The target is a polyketide cyclase from Mesorhizobium, or possibly one domain of that protein. Its site for our minibinder combines an exposed beta strand with a patch of neighbouring helix.

Target sequence: MNRYTVETMSGAEPVSVSYAKTVSAKSAAEWVTGRNVQDWQEETEWVRVTDNTNRVVYKFAFKSPWDGF

Starting binder: MYAFEVLSGPFAEVPEPLLDQLDALDYAFAMHSLPEGDDAYALISFFVEEPSEEDREAIRRAVREGKRRYAEEHPGQARRIPPGDDIRLRRLN

This is the structural model for those sequences.
């Protein structure tokens, strides 16, 4: 498991900073926010996850709970 | 699955001494912090499938030591940090 810094973003600005230790960057984003995520596609609301061990940055957007179409 | 929950904030800076102690444990965890580097509010959840009192004691020890080290580095905050010995167990799902 790796340690992650998890930042909820609004555009280019972090709104909150949290931390997690888990098996993946995706799990870190989901556990910290309580929401499911997907790859970032330029959404204004998103999550920046930094792997502090490997110095890699991941970007996620939130899935809609109603995402059937 | 269960979570052990600990109230650990507020922290005025990133609580690296605490995070280092938590990182030494074999539990997945999540810690919430306030944005923009002001006081960090730290509700910490440690995720376990089969919780035990050994798990609770290991978590308590690590949190207590991490808070102690943080307070040594930030003496002006020491009296406002909760003792952190109250660990709640909550079932997830």
């Amino acid at each position: 498991m790796n340690r992650y810094t998890v930042e909820t973003m609004s555009g280019a600005e972090p709104v909150s900073v949290s931390y997690a230790k888990t098996v993946s960057a995706k799990s870190a984003a989901e556990w910290v926010t309580g929401r499911n995520v997907q790859d970032w596609q330029e959404e204004t609301e998103w999550v920046r996850v930094t792997d502090n061990t490997n110095r890699v940055v991941y970007k996620f957007a939130f899935k809609s709970p109603w995402d059937g179409f | 699955m269960y979570a052990f929950e600990v109230l650990s904030g507020p922290f005025a800076e990133v609580p690296e001494p605490l995070l280092d102690q938590l990182d030494a444990l074999d539990y997945a965890f999540a810690m919430h912090s306030l944005p923009e580097g002001d006081d960090a509010y730290a509700l910490i959840s440690f995720f376990v499938e089969e919780p035990s009192e050994e798990d609770r004691e290991a978590i308590r020890r690590a949190v207590r030591e991490g808070k102690r080290r943080y307070a040594e580095e930030h003496p002006g905050q020491a009296r406002r940090i909760p003792p952190g010995d109250d660990i709640r167990l909550r079932r997830l799902n």

On the target, the strand runs through V17, S18, Y19, A20 and K21, with R3 nearby, while the helix supplies W31 and V32. Everything said here about structure and binding comes from computational prediction, with nothing measured. Each step mutates the running best, initially the starting binder, and only improvements are carried forward.

Suppose the binder acquires L19D/F29Y: which way does binding move? Sharply downward, the prediction says. L19, in the binder's first helix, lies against target R3 and Y19, while F29, in its second strand, rests on target K21. The variant has no reliable placement on the target. Aspartate may be a poor substitute for a partly buried leucine, but with two mutations we cannot assign the loss.

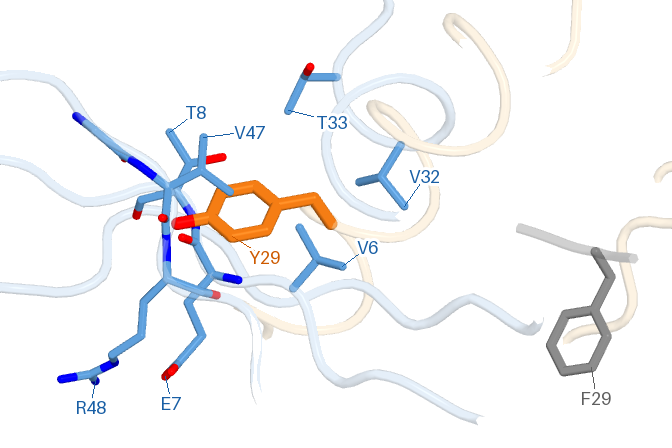
F29Y, with the variant laid onto the earlier pose, showing the old side chain in gray, the new in orange and target residues including V32, T33 and W46 in blue. Dashes in these pictures mark polar contacts in a single prediction; the description keeps to bonds found in a majority of the models.

Can we order A30Y/M31Q without worrying about losing binding? No, it is predicted to drop. On the binder's second strand, A30 only grazes target Y19, A20 and V32, and M31 meets target Y19 through both backbone and side chain. After mutation, the binding geometry is uncertain. Tyrosine could crowd the space around alanine, and glutamine could be too polar for methionine's place.

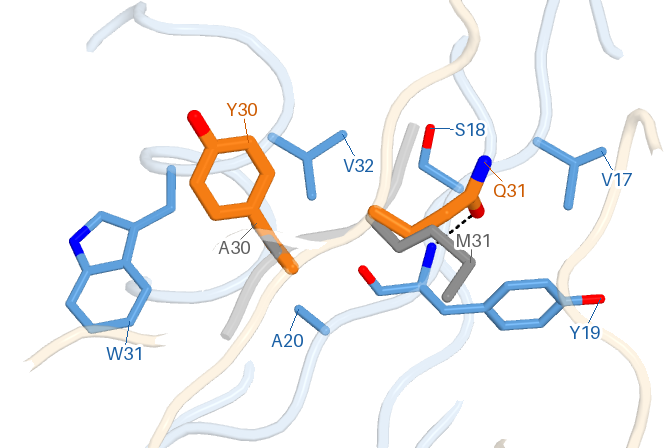
A30Y/M31Q, shown with target V17 through A20, W31 and V32.

Is E16F/L19A predicted to improve on the running best? No, it is a long way behind. In the binder's first helix, E16 forms a salt bridge with target R3, and L19 covers target R3 and Y19. No dependable complex emerges for the variant. Phenylalanine cannot supply the charge and alanine lacks leucine's reach, so either could loosen the helix's hold.

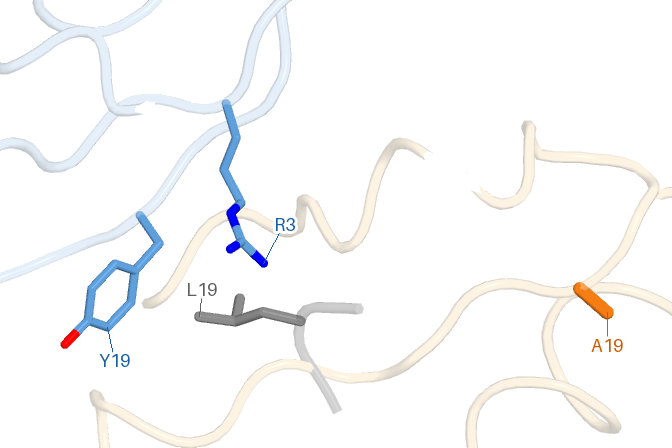
L19A beside target R3 and Y19, with the variant overlaid on the earlier pose.

If the running best takes on D26V, where does binding go? Far down, by prediction. Binder D26 sits in a loop and merely brushes target M1, yet with valine the binder cannot be placed with confidence. That contact does not explain the loss; perhaps the branched side chain disfavors the loop's shape.

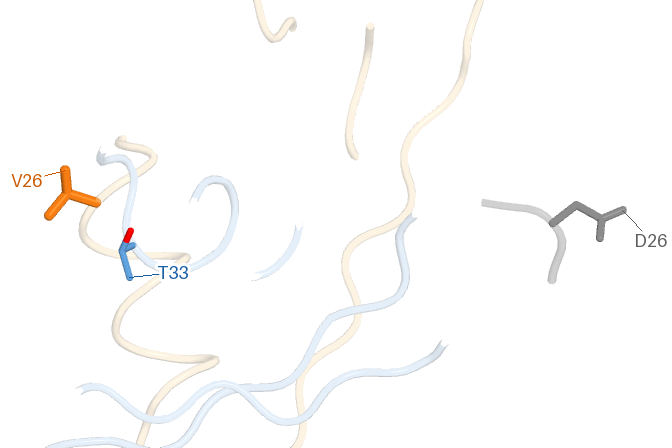
D26V and target T33, with the variant superimposed on the earlier pose.

Could we order A30V without risking binding? Yes, a large improvement is predicted. Where alanine hardly reaches the target, binder V30 nestles against target W31 and V32. Valine suits a beta strand, and its two extra methyl groups plausibly fill a hydrophobic gap. Elsewhere, binder H32 gains a hydrogen bond to target S18, while binder L19 stops leaning on target R3. A30V joins the running best.

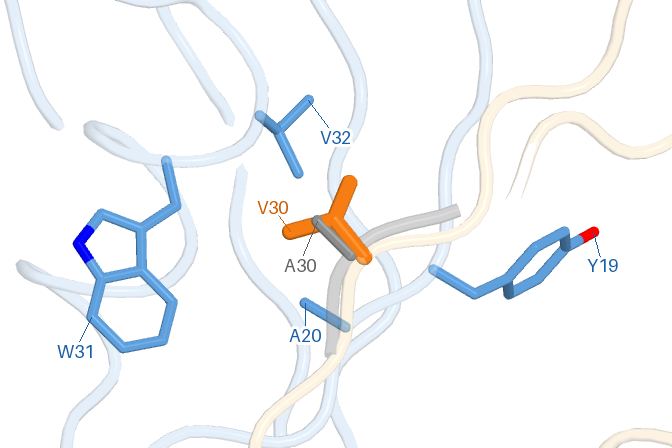
A30V among target Y19, A20, W31 and V32.

Would you expect Y27R/F29Q to be an improvement? No, it is predicted to be much worse. Binder Y27, in a loop, lightly touches target M1 and K21, and binder F29 pairs its backbone with K21 while resting against it. The variant finds no convincing arrangement. Arginine might repel that lysine, and glutamine gives up an aromatic face, though their effects are not separated here.

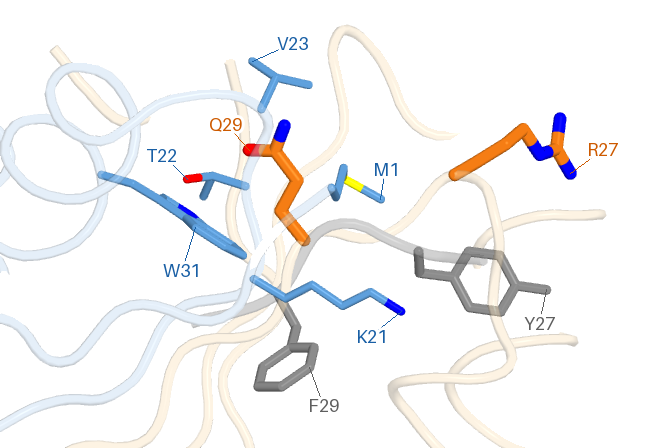
Y27R/F29Q, shown with target M1, K21, T22, V23 and W31.

Imagine adding D26P/F29Y: in which direction does binding shift? Upward, according to the prediction, and both mutations are kept. Binder Y29 preserves phenylalanine's backbone pairing and packing with target K21, while P26 skims target M1 and now K21 too. Binder D23 switches its salt bridge from target K21 to R3, and binder L19 trades a backbone hydrogen bond to R3 for packing against it. Proline may stiffen the loop, but neither mutation can claim the gain alone. Since tyrosine is acceptable here, L19D becomes the likelier culprit in the first step.

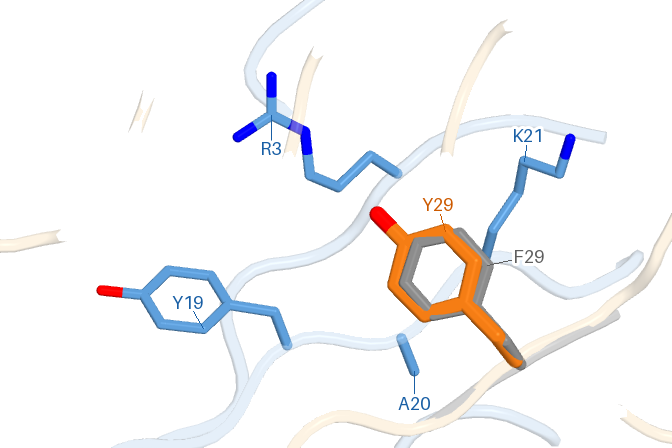
F29Y alongside target R3, Y19, A20 and K21.

Is H32T safe to order if we want to preserve binding? No, a decline is expected. H32, on the binder's second strand, hydrogen-bonds to target S18 and lies against target V32. Threonine only packs against S18, and the backbone bond between binder S33 and target V17 disappears. Histidine's longer, polar ring seems better able to span the target's strand and helix.

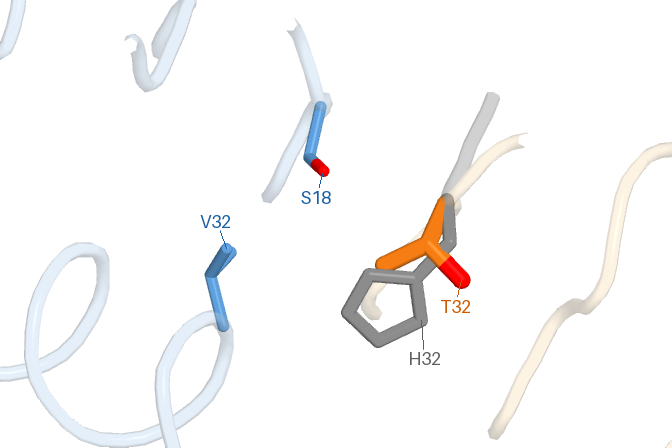
H32T with target S18 and V32.

Does L22E/D23Q come out ahead of the running best? No, predicted binding falls steeply. In the binder's first helix, L22 scarcely meets target K21, whereas D23 makes a backbone hydrogen bond to K21 and both packs and forms a salt bridge with target R3. The variant's position is unresolved. Glutamine removes the charge that pairs with R3, and glutamate may disturb the binder's own packing around leucine.

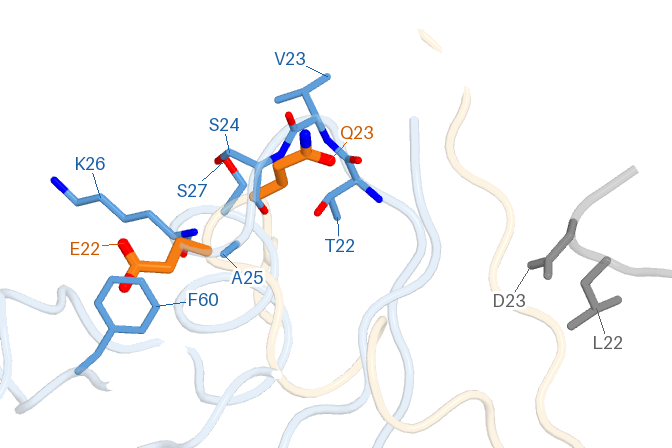
L22E/D23Q, with the variant laid onto the earlier pose and target T22 through S27 and F60 drawn.

What happens to binding if the running best acquires Y29E? It is predicted to fall a long way. Binder E29 keeps the backbone bond to target K21 and gains a salt bridge with target R3, but tyrosine's packing on K21 is gone. Binder E16 and D20 lose their bridges to R3, and binder L19 leaves target Y19. The new acid appears to compete for an arginine that already has partners.

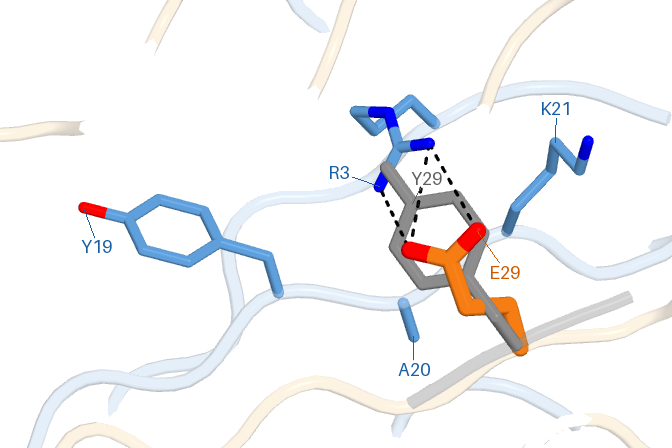
Y29E near target R3, Y19, A20 and K21.

Can we order Y29T and count on keeping our binding? No, a large drop is predicted. Threonine retains the backbone bond to target K21 without tyrosine's side-chain packing. As with Y29E, binder L22 gains a backbone hydrogen bond to K21, which evidently does not compensate. This time the bridges to target R3 survive, suggesting that the aromatic ring itself matters, probably as a surface for lysine's hydrocarbon stem.

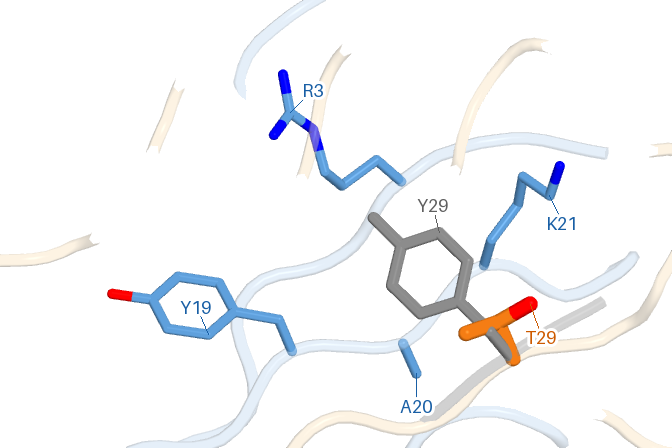
Y29T near target R3, Y19, A20 and K21.

Is M31Q by itself predicted to be an improvement? No, it is a setback. Binder Q31 still pairs with the backbone of target Y19 and rests against that residue, as methionine does, but binder S33 loses its backbone bond to target V17. A polar amide is probably a poorer neighbour for the ring than methionine's flexible, nonpolar chain. The earlier loss with A30Y/M31Q therefore need not come from A30Y.

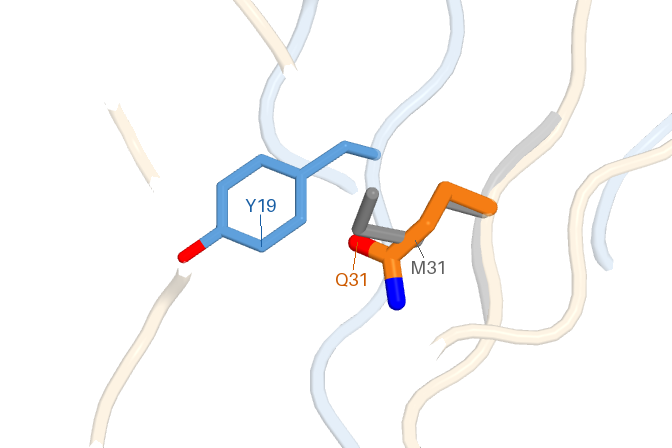
M31Q next to target Y19.

Were the running best to acquire L22P/F47N, which way would binding go? Steeply down, in the prediction. Binder L22 has a glancing contact with target K21, and F47, on the binder's third strand, sits against target W31. Neither replacement holds a steady contact. The binder shifts, parting its V14 from target Y19 and costing E16 its salt bridge and L19 its packing with target R3. Proline may distort the helix, while asparagine removes a hydrophobic partner for tryptophan.

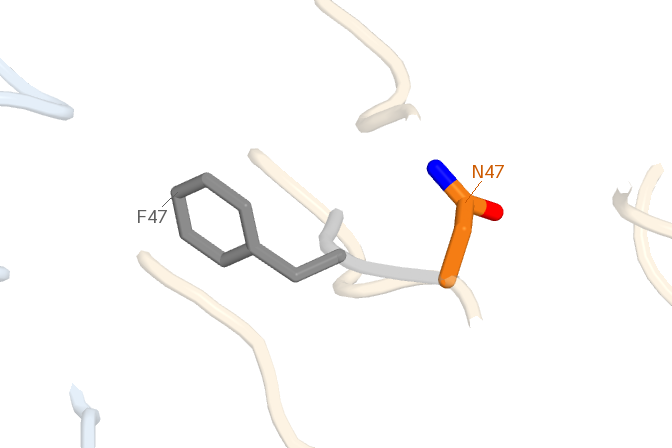
F47N, with the old binder laid onto the new pose and no target residue close enough to draw.

May we order D23L/S33N with no concern for binding? No, it is expected to weaken greatly. Binder L23 keeps the backbone bond to target K21 and now lies against it, but gives up aspartate's packing and salt bridge with target R3. On the binder's second strand, N33 loses serine's backbone pairing with target V17 and only grazes V17 and Y19. Either loss could matter.

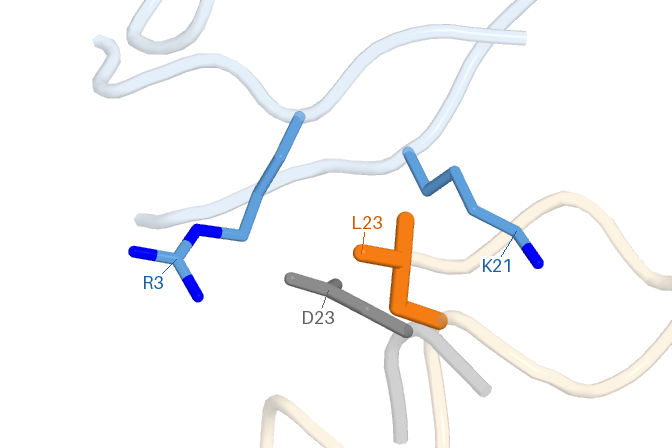
D23L with target R3 and K21.

Would V14I/S33I rank above the running best? Yes, it is a predicted improvement, and both mutations are carried forward. Binder I14, in a loop, maintains valine's contact with target Y19. Binder I33 keeps serine's backbone bond to target V17 and adds packing against V17 and Y19. A hydrophobic, strand-favoring residue at 33 is an attractive explanation, although the larger side chain at 14 may contribute.

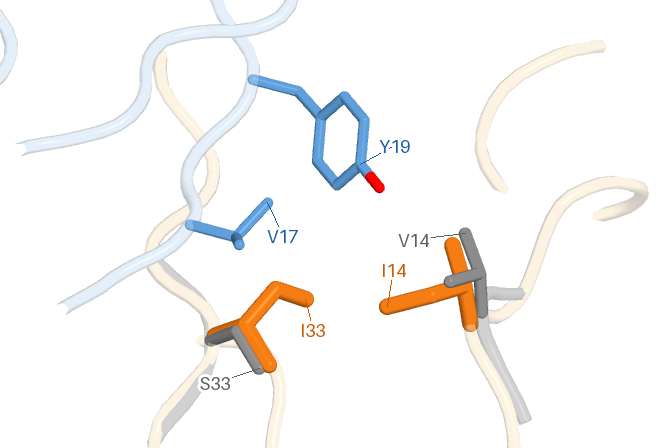
V14I/S33I beside target V17 and Y19.

Suppose we introduce D23P: does binding rise or fall? It falls, the prediction says. Binder P23 still touches target R3 and keeps the backbone bond to target K21, but cannot form aspartate's salt bridge. Binder E16 and D20 also lose their bridges to R3, and L19 its packing there. All the replacements tried at 23 remove the acid and fare worse, consistent with a role for its charge, though proline could also strain the helix.

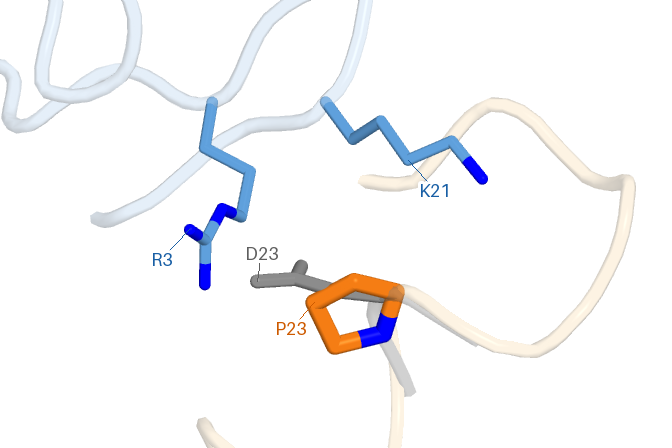
D23P with target R3 and K21.

The best design in the series carries V14I/D26P/F29Y/A30V/S33I. It ranks far above the starting binder in predicted binding, and its interface is modelled with confidence.

Its sequence: MYAFEVLSGPFAEIPEPLLDQLDALPYAYVMHILPEGDDAYALISFFVEEPSEEDREAIRRAVREGKRRYAEEHPGQARRIPPGDDIRLRRLN

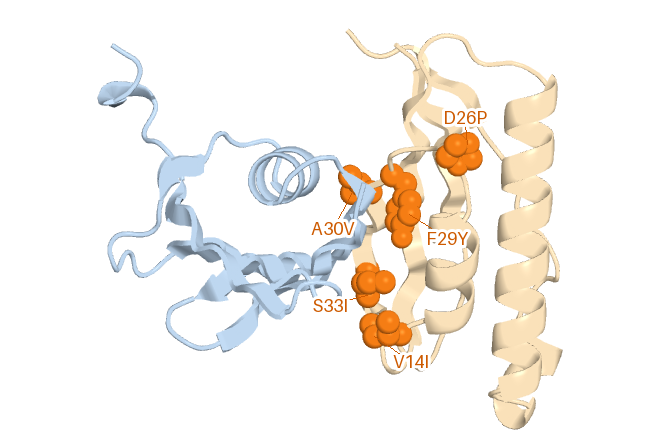
The whole final complex, with the target pale blue, the binder pale orange and side chains that differ from the start as orange spheres.

What, then, does this target want from a binder? The predictions favor a strand whose backbone pairs with target K21, Y19 and V17 through binder positions 29, 31 and 33. Along it, they prefer an aromatic ring at 29, a compact hydrophobic valine at 30 against target W31 and V32, methionine at 31, and histidine at 32 reaching target S18 and V32. Isoleucines at 14 and 33 and proline at 26 are favored too, though only as members of paired mutations.

Around target R3, the favored design places binder acids at 16, 20 and 23. It also retains binder L19 against target R3 and Y19, and binder F47 against target W31. The predictions discourage small or acidic residues at 29, glutamine at 31, threonine at 32, valine at 26, and proline in the contacting part of the first helix. Above all, they favor adding hydrophobic contact while leaving the backbone pairing and the salt bridges to target R3 intact.